# Antibody swaps against a Cro/Cl family transcriptional regulator

Target, a Cro/Cl family transcriptional regulator from Comamonadaceae (residues unprefixed): MNALDIAIKNAGGVGKLAAAIGVGQPVVSNWRARGTTPDAVHCVAIERATSGVVTRQALRPEDWHLIWPELLAGAGAEAVTQEPAHG

Starting antibody Fv (heavy chain H: and light chain L:, each numbered sequentially): VH: EVQLVESGGGVVQPGGSLRLSCAASGFTFGDYAMSWIRQAPGKGLEWVSGITWKIDLTYYRDSVKGRFTISRDNSRKTLYLQMNSLRAEDTAVYYCARRNPRGGGYTGLDYWGQGTTVTVSS VL: DIVMTQTPLSLPVTPGEPASISCRSNQDISVNNEINFLEWYLQKPGQSPRLLIYKASNRASGVPDRFSGSGAGTDFTLRISRVEAEDVGVYYCMQSLLHPLTFGQGTKVDIK

Folding the sequences together gives this model.
């Protein structure tokens, strides 16, 4: 299942995802219906709304590395590996 | 170190209410999604409710919808579960757990509290 | 709801032997057919659960390398290469893709 479809299901539907990321419901419906990629800001918001299940990399597999080069090479590898790594 | 400490459990009659608390320390509480998980005596684990970070979307298993309310206070680093209209089947140990969604889609429940016991009996 | 089914439910072992636990979901729990949102937990007697494996195959911090996870889509396996006495307890798989999050029934691993 593709990333946007998972994000919609994970959030509880098109309306709930739209509300969580601060857009109208038609915006989310159109992304799905037209196969368009959400812009960078909304990819970050979708990542937060899905508790990180759907990442910005998964939403924009073809160009995330141009937008967020700081995530290359495992820089963001996952940061959340645990720890309070910086605690 | 990361610590989660639950409190607020007790014995109540059916129809009663309890409010569970989970005090968090050792991490930036507001950056993490959180969940409540319960375990009835002699039974397996059951996810009850979750809340995201920053946006505070809330989710519930169907059997508790309308009766339980999850919430958080980031300034006090505390997660809550308000449980109303309690039933015998809600009898369980309730755990709070951190869901680790930052950076790259990690979503496991990586730290758990020790649990607080809720007993619903007449 | 995504249903997670573990087999076996009871697994008596002799220390030093390998052990394997199966977990199956009733639907695909991956994103883009790449990342599988499947976790494994161990609950030792009298303790809270502990995360062992996340995203099907990644060991959590501090988990010994005798634990490994594999699988994709709907079929997943936890393997312990050589069981130690401290590994007794109940093992649960969980999917973390969709709400509600759901666990398998648990597999009790015990020394026979």
């Amino acid at each position: 299942m593709n990333a946007l479809d998972i994000a919609i299901k994970n959030a509880g539907g098109v309306g709930k995802l739209a509300a969580a990321i601060g857009v109208g419901q038609p915006v989310v419906s159109n992304w799905r219906a037209r196969g368009t990629t959400p812009d960078a800001v909304h990819c970050v918001a979708i990542e937060r709304a899905t508790s990180g299940v759907v990442t910005r990399q998964a939403l924009r597999p073809e160009d995330w590395h141009l937008i967020w080069p700081e995530l290359l090479a495992g820089a963001g590898a996952e940061a959340v590996t645990q720890e309070p790594a910086h605690g | 170190e990361v610590q989660l400490v639950e409190s607020g459990g007790g014995v109540v009659q059916p129809g009663g209410s309890l409010r569970l608390s989970c005090a968090a320390s050792g991490f930036t509480f507001g950056d993490y999604a959180m969940s409540w998980i319960r375990q009835a005596p002699g039974k397996g684990l059951e996810w009850v409710s979750g809340i995201t970070w920053k946006i505070d979307l809330t989710y519930y298993r169907d059997s508790v919808k309308g009766r339980f309310t999850i919430s958080r206070d980031n300034s006090r680093k505390t997660l809550y579960l308000q449980m109303n209209s309690l039933r015998a089947e809600d009898t369980a140990v309730y755990y709070c757990a951190r869901r680790n969604p930052r950076g790259g889609g990690y979503t496991g429940l990586d730290y758990w509290g020790q649990g607080t016991t809720v007993t619903v009996s007449s | 709801d995504i249903v997670m089914t573990q087999t076996p439910l009871s697994l008596p072992v002799t220390p030093g032997e390998p052990a394997s636990i199966s977990c199956r979901s009733n639907q695909d729990i991956s994103v883009n057919n790449e990342i599988n949102f499947l976790e494994w937990y161990l609950q030792k007697p009298g303790q809270s659960p502990r995360l062992l494996i996340y995203k099907a195959s990644n060991r959590a911090s501090g988990v010994p390398d005798r634990f490994s996870g594999s699988g994709a889509g709907t079929d997943f396996t936890l393997r312990i290469s050589r069981v130690e006495a401290e590994d007794v307890g109940v093992y649960y798989c969980m999917q973390s893709l969709l709400h509600p999050l759901t666990f398998g029934q648990g597999t009790k691993v015990d020394i026979k």

Every structure and binding outcome described here is computed, not measured.

Mutant 1. What follows from swapping H: leucine 57 to isoleucine in CDR-H2 and H: proline 101 to tyrosine in CDR-H3? Prediction: The pair is favored by the calculation and becomes the parent sequence. H:Ile57 keeps the contact with Ala20 and adds Ala49. Where proline touched Ser51, H:Tyr101 lies against Glu47 and Gly52 and hydrogen-bonds to Glu47. The antibody resettles, with new hydrogen bonds from H:Tyr59 and H:Tyr106 to the backbone of Ala49 and Gly52, respectively. Neither swap can be credited alone.

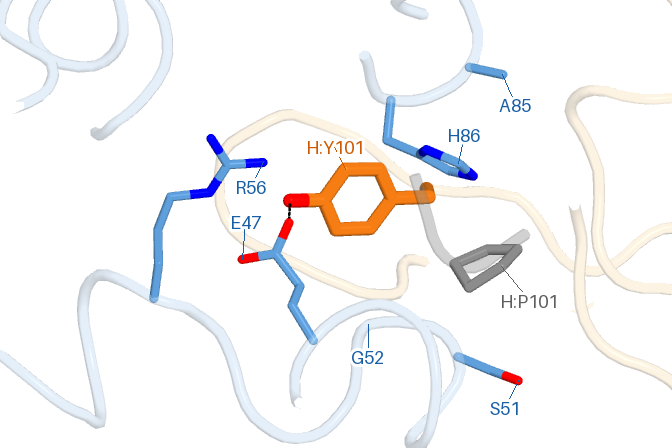
H: proline 101 to tyrosine near Glu47, Ser51 and Gly52, with the old side chain gray, the new one orange and target residues blue. These views use one predicted model apiece and draw its polar contacts as dashes; the text goes by what most predictions agree on, which may be fewer bonds.

Mutant 2. How does the design respond to H: arginine 102 to leucine in CDR-H3, with L: tyrosine 54 to glycine in the framework? Prediction: It underperforms in silico. H:Arg102 touched Glu83, an acidic partner suited to its positive charge, whereas leucine finds no lasting contact. Neither residue at L:54 engages the target steadily. The binding position moves, and H:Tyr106 leaves Val53.

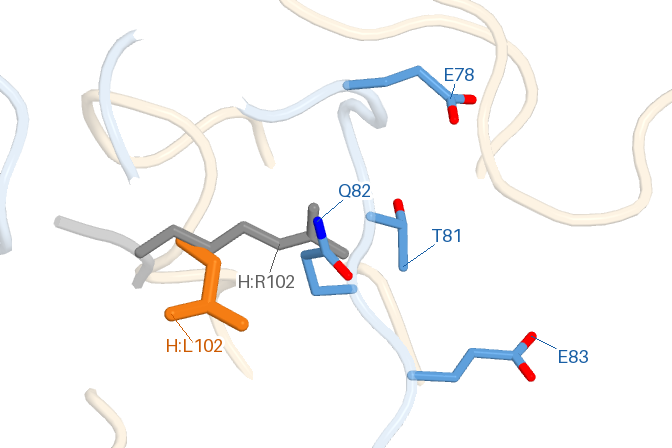
H: arginine 102 to leucine, with Glu78, Gln82 and Glu83.

Mutant 3. What about H: tyrosine 32 to tryptophan in CDR-H1, with H: tyrosine 101 to valine? Prediction: The calculation strongly disfavors this mutant. H:Trp32 gives up a faint contact with Glu83 and Pro84. H:Val101, short and without a hydroxyl, touches Ser51 instead of Glu47 and Gly52, and H:Tyr106 loses its backbone hydrogen bond to Gly52. The loosened CDR-H3 is the likelier cause, though both swaps may contribute.

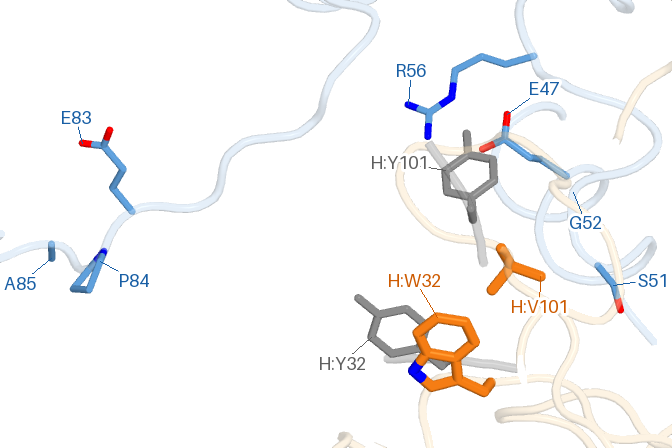
H: tyrosine 101 to valine and H: tyrosine 32 to tryptophan, with Glu47, Gly52, Glu83 and Pro84.

Mutant 4. What happens on swapping L: asparagine 32 to tryptophan in CDR-L1? Prediction: The swap is severely damaging. Asparagine's amide hydrogen-bonds to the backbone of Ala3 and Ala58, while its main chain pairs with Met1. Tryptophan replaces these bonds with packing against Ala3, Ile6, Val54 and Ala58, and the antibody shifts. Nonpolar bulk appears a poor substitute for well-placed backbone bonds.

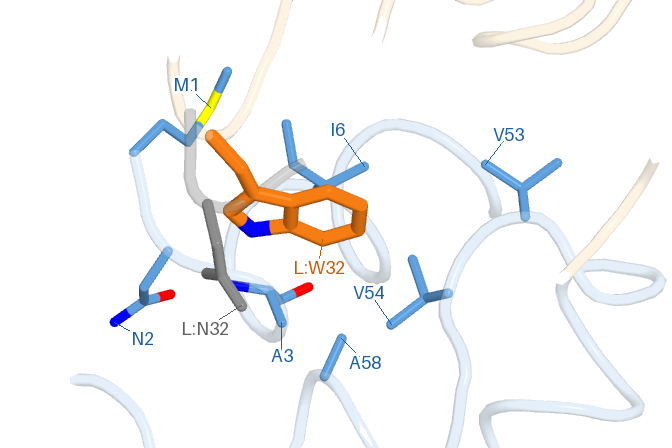
L: asparagine 32 to tryptophan, with Met1, Ala3, Ile6, Val54 and Ala58.

Mutant 5. How does L: asparagine 32 to leucine fare alongside H: glycine 104 to serine in CDR-H3? Prediction: It underperforms badly in silico. Leucine is close to asparagine in size but has no amide, and it merely rests against Ala58. H:Ser104 grazes Thr55 and Gln57 as glycine did, plus Ala75, while H:Tyr106 loses Gly52 and Val53. This fits a need for hydrogen bonding at L:32, although serine may also disturb the heavy-chain loop.

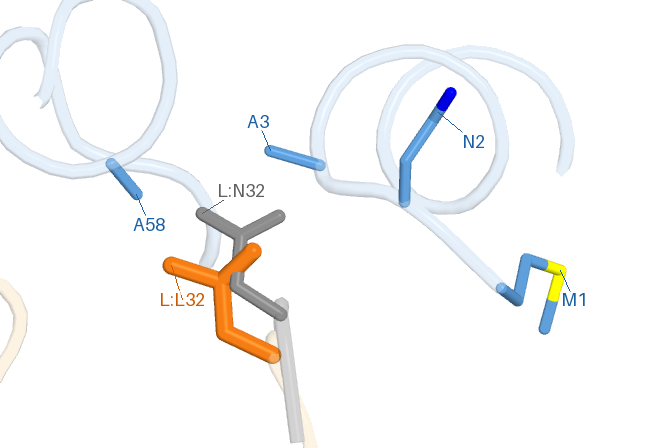
L: asparagine 32 to leucine, with Met1, Ala3 and Ala58.

Mutant 6. What is the effect of L: tyrosine 54 to tryptophan with L: leucine 98 to isoleucine in CDR-L3? Prediction: The pair is tolerated without a clear gain, so the parent sequence stays. Isoleucine, similarly sized and nonpolar, preserves the packing against Lys9 and Asn10. L:Trp54 newly reaches Glu78 and H:Arg99 meets Ser51, showing that extra contacts need not improve a design.

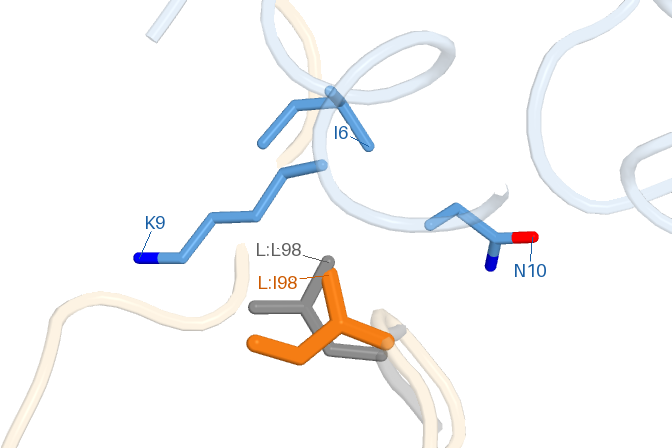
L: leucine 98 to isoleucine, with Ile6, Lys9 and Asn10.

Mutant 7. What comes of H: tyrosine 32 to arginine with L: serine 30 to threonine in CDR-L1? Prediction: The mutant is heavily disfavored, and the calculation cannot place it reliably on the target. H:Tyr32 only brushed Glu83 and Pro84, and L:Ser30 only brushed Met1 and Ile6. Such slight contacts do not explain the result.

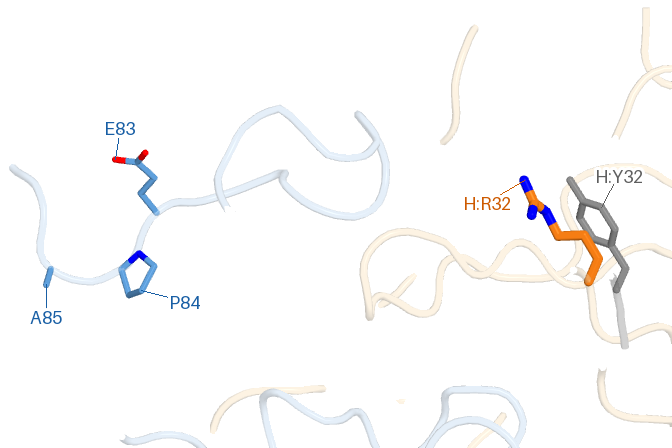
H: tyrosine 32 to arginine, with Glu83, Pro84 and Ala85.

Mutant 8. Does it matter if we swap H: isoleucine 55 to leucine in CDR-H2? Prediction: The swap is neutral and is not kept. Isoleucine only skimmed Arg48, leucine has no persistent partner, and H:Trp53 picks up Gly52. Branching seems to matter little at this peripheral position.

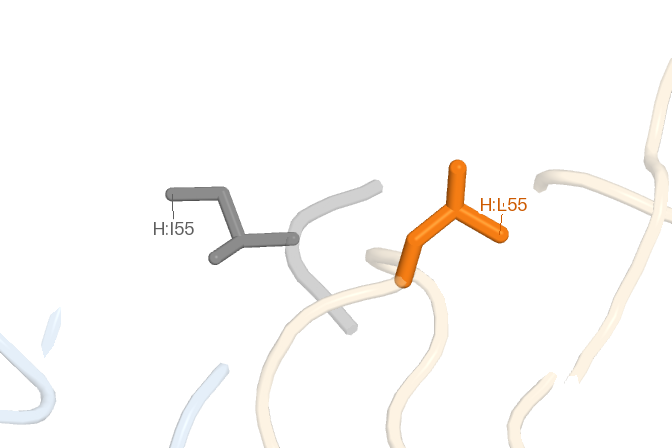
H: isoleucine 55 to leucine, with the old binder laid onto the new pose and no target residue close enough to draw.

Mutant 9. How do L: valine 31 to isoleucine in CDR-L1 and L: leucine 97 to proline in CDR-L3 perform together? Prediction: The calculation disfavors them. L:Ile31 retains Ala3 and Ile6 and adds Val53. L:Pro97 keeps the backbone hydrogen bond to Asn10 but no longer reaches Ile6. L:Leu98 also loses Asn10, and H:Tyr59 loses Ala11. Proline's compact, rigid ring may be responsible, but it is not tested alone.

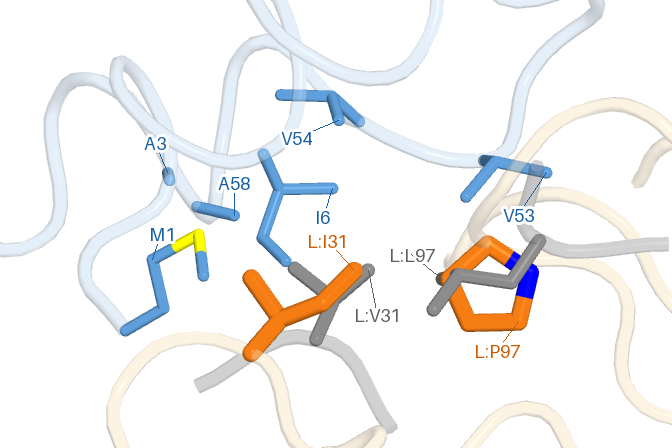
L: valine 31 to isoleucine and L: leucine 97 to proline, with Ala3, Ile6 and Val53.

Mutant 10. And L: leucine 97 to methionine? Prediction: This swap is advantageous and enters the parent sequence. Methionine preserves both the packing against Ile6 and the backbone hydrogen bond to Asn10. Elsewhere, H:Thr52 meets Arg48 and L:Asn32 nestles against Ala3. A flexible, unbranched nonpolar chain may fit Ile6 more comfortably, though its own contacts show no difference.

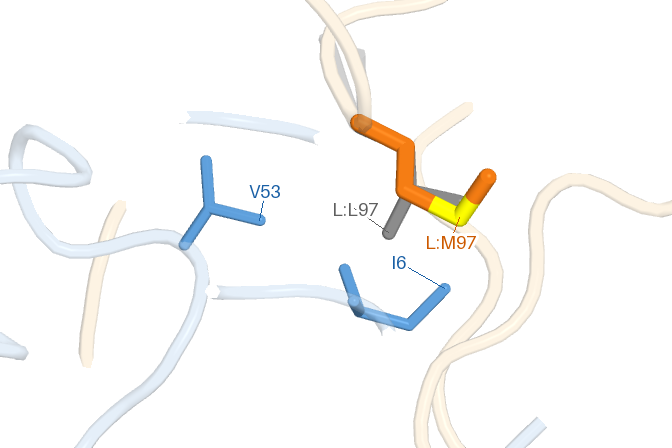
L: leucine 97 to methionine, with Ile6 and Val53.

Mutant 11. What results from L: asparagine 32 to tryptophan combined with L: methionine 97 to arginine? Prediction: The combination is highly damaging, and no dependable binding arrangement emerges. It removes the amide that bonded to Ala3 and Ala58 and introduces a charge where methionine met nonpolar Ile6. Tryptophan alone was already strongly disfavored, so arginine's share is unknown.

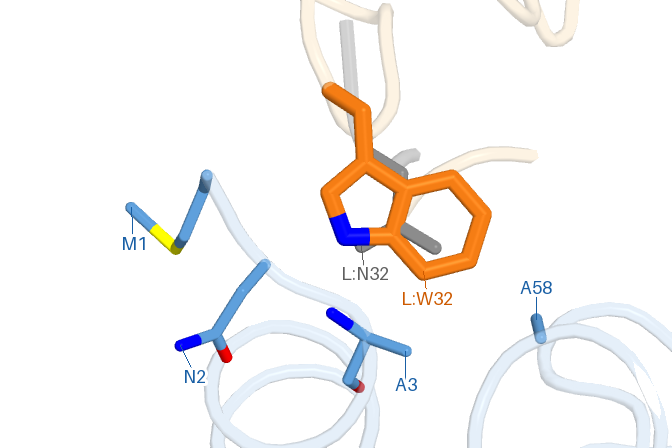
L: asparagine 32 to tryptophan, with the mutant laid onto the earlier design's pose near Met1, Ala3 and Ala58.

Mutant 12. How does CDR-H2 take H: isoleucine 57 to glutamine with H: tyrosine 59 to histidine? Prediction: This mutant underperforms the parent sequence in silico. H:Gln57 keeps Ala20 but loses Ala49. H:His59 still touches Ala11 but lacks tyrosine's hydrogen bond to the Ala49 backbone, perhaps because it is shorter. As the antibody moves, H:Thr52 and H:Ile55 both leave Arg48.

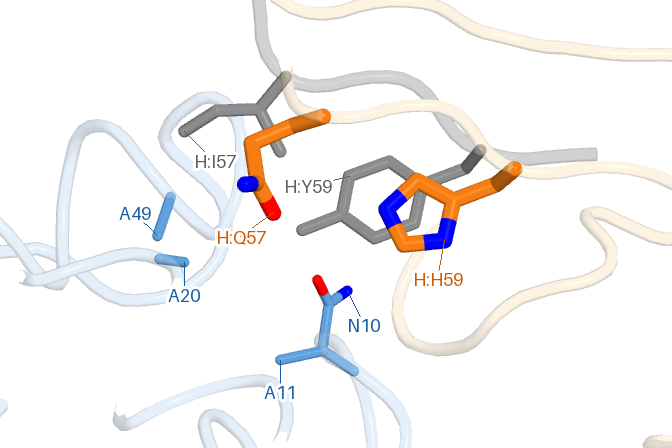
H: tyrosine 59 to histidine and H: isoleucine 57 to glutamine, with Ala11, Ala20 and Ala49.

Mutant 13. What does H: isoleucine 57 to phenylalanine do by itself? Prediction: It is disfavored by the calculation. The ring lies against Lys16 and Ala20 instead of Ala20 and Ala49. H:Trp53 gains His86, but H:Thr52 and H:Ile55 lose Arg48. A large aromatic group probably pushes the loop out of position.

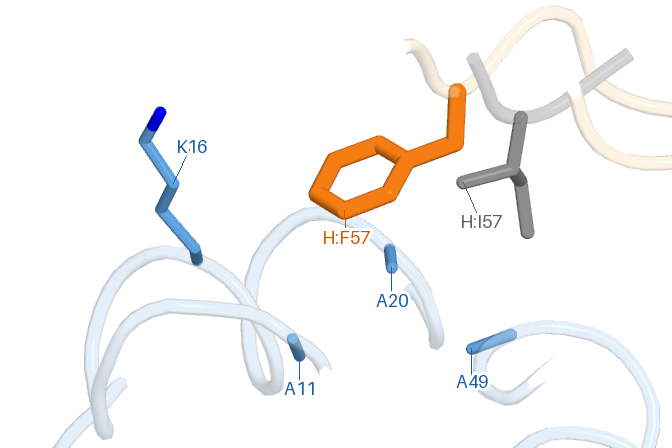
H: isoleucine 57 to phenylalanine, with Lys16, Ala20 and Ala49.

Mutant 14. What if the starting residues return, through H: isoleucine 57 to leucine and H: tyrosine 101 to proline? Prediction: The reversal is very damaging. H:Leu57 keeps both Ala20 and Ala49, whereas H:Pro101 loses Glu47 and Gly52 and finds no stable replacement. H:Tyr59 also loses its bond to Ala49. Together with mutant 3, this suggests that tyrosine is the more important residue of the pair.

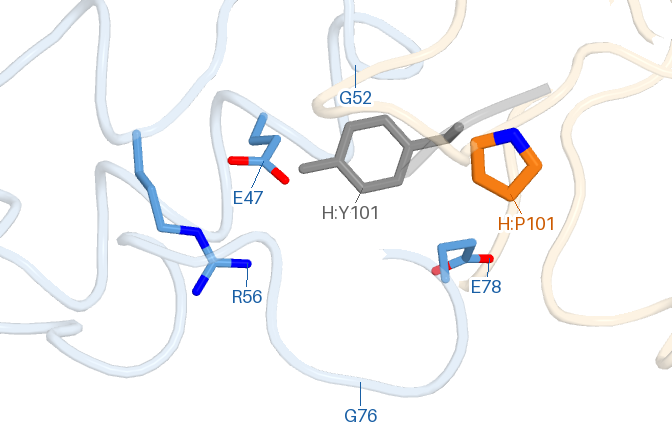
H: tyrosine 101 to proline, with Glu47, Gly52 and Arg56.

Mutant 15. Where do H: isoleucine 57 to serine and L: phenylalanine 37 to valine in CDR-L1 lead? Prediction: The mutant outperforms the parent sequence in silico and replaces it. H:Ser57 only grazes Ala20, while L:Val37 maintains the contact with Val53. In the shifted complex, H:Asp31 forms a salt bridge with Arg48, H:Lys54 meets Ala20, and H:Tyr59 hydrogen-bonds to the Ala11 backbone. H:Thr52 loses Arg48 and Ala49, and H:Trp53 loses Ser51. Smaller side chains may permit this new seating, but their separate effects are unknown.

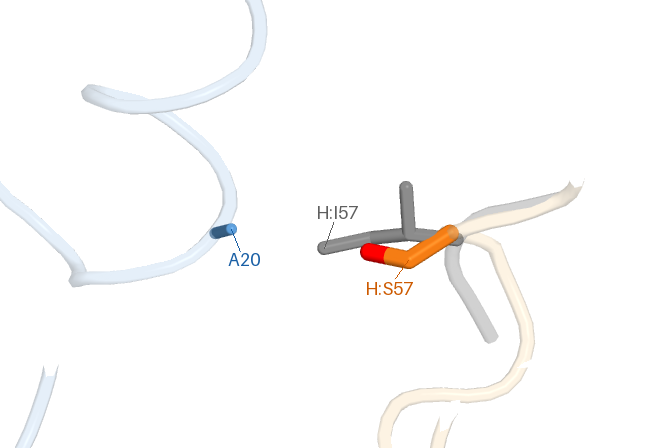
H: isoleucine 57 to serine near Ala20, with the old binder laid onto the new pose.

Mutant 16. What changes with H: glycine 105 to tyrosine in CDR-H3 and L: tyrosine 54 to serine? Prediction: The calculation is indifferent, and neither swap is retained. Glycine only skimmed Gly52 and Thr55, whereas H:Tyr105 lies along Gly74, Ala75 and Glu78 and hydrogen-bonds to the Ala75 backbone. The loop gains bonds to Glu47 but loses those from H:Gly103 to Gln57 and H:Tyr106 to Gly52, so gains and losses may cancel. L:54 has no steady partner either way.

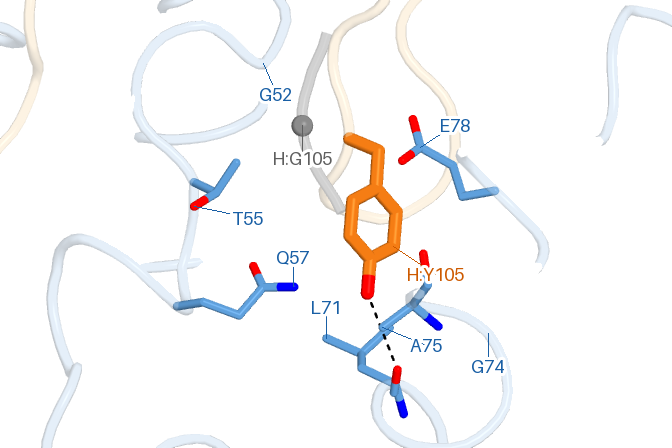
H: glycine 105 to tyrosine, with Gly52, Thr55, Gly74, Ala75 and Glu78.

Mutant 17. What is expected of L: leucine 98 to lysine? Prediction: It is strongly disfavored, with no trustworthy placement on the target. Leucine rested against Lys9 and Asn10, so lysine would bring a positive charge beside another. Repulsion and lost nonpolar packing are plausible causes, consistent with the tolerance of isoleucine here.

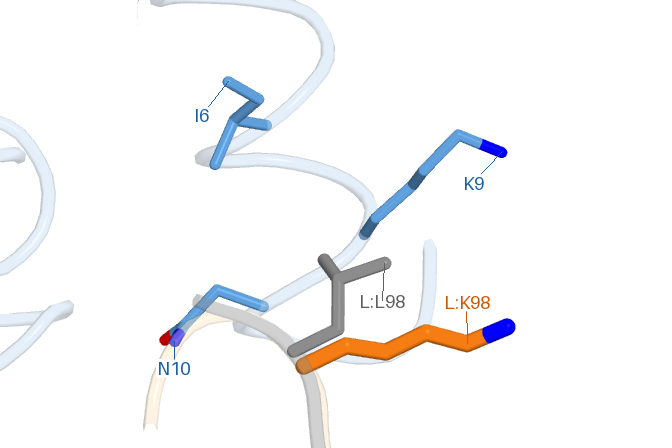
L: leucine 98 to lysine, with Ile6, Lys9 and Asn10.

Mutant 18. How does the design fare with H: tyrosine 106 to serine in CDR-H3? Prediction: The swap is advantageous and is carried forward. The main-chain hydrogen bond to Gly52 survives, although the ring's packing there disappears and H:Arg102 leaves Ala85. The backbone seems to do the useful work at this position, but the contacts do not explain the improvement.

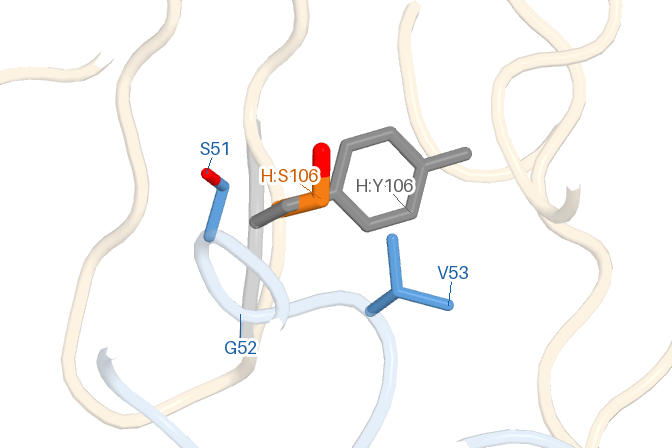
H: tyrosine 106 to serine, with Ser51, Gly52 and Val53.

The best design carries H:Ser57, H:Tyr101, H:Ser106, L:Val37 and L:Met97. It far outperforms the start in silico, with a confidently predicted interface.

Final sequence: VH: EVQLVESGGGVVQPGGSLRLSCAASGFTFGDYAMSWIRQAPGKGLEWVSGITWKIDSTYYRDSVKGRFTISRDNSRKTLYLQMNSLRAEDTAVYYCARRNYRGGGSTGLDYWGQGTTVTVSS VL: DIVMTQTPLSLPVTPGEPASISCRSNQDISVNNEINVLEWYLQKPGQSPRLLIYKASNRASGVPDRFSGSGAGTDFTLRISRVEAEDVGVYYCMQSMLHPLTFGQGTKVDIK

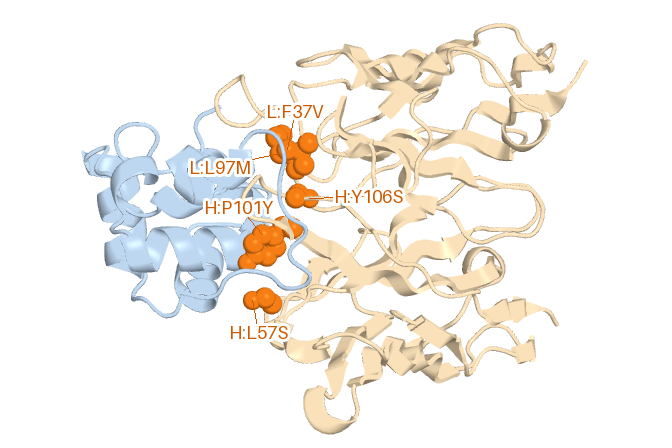
The whole final complex, with the target pale blue, the binder pale orange and side chains that differ from the start as orange spheres.

Against the target's N-terminal region, the predictions favor precise backbone bonding beside nonpolar packing. L:Asn32 bonds to Met1, Ala3 and Ala58, L:Val31 and L:Met97 cover Ile6, and L:Met97 and L:His99 bond to Asn10. L:98 suits leucine or isoleucine beside Lys9, and valine suffices at L:37 against Val53.

Around Glu47 to Gly52, they favor tyrosine at H:101, whose ring packs along this stretch in the final model without the earlier Glu47 hydrogen bond. Serine at H:106 preserves the backbone bond to Gly52. H:Asp31 and H:Trp53 meet Arg48 and H:Tyr59 holds Ala11, while H:57 can be small, at least alongside L:Val37.

The calculations argue against tryptophan at L:32, positive charge at L:98 and phenylalanine at H:57. Less certainly, because other swaps accompany them, they disfavor leucine at L:32, proline at L:97, and valine or proline at H:101. Added aromatic contacts near Glu78 bring no predicted net gain.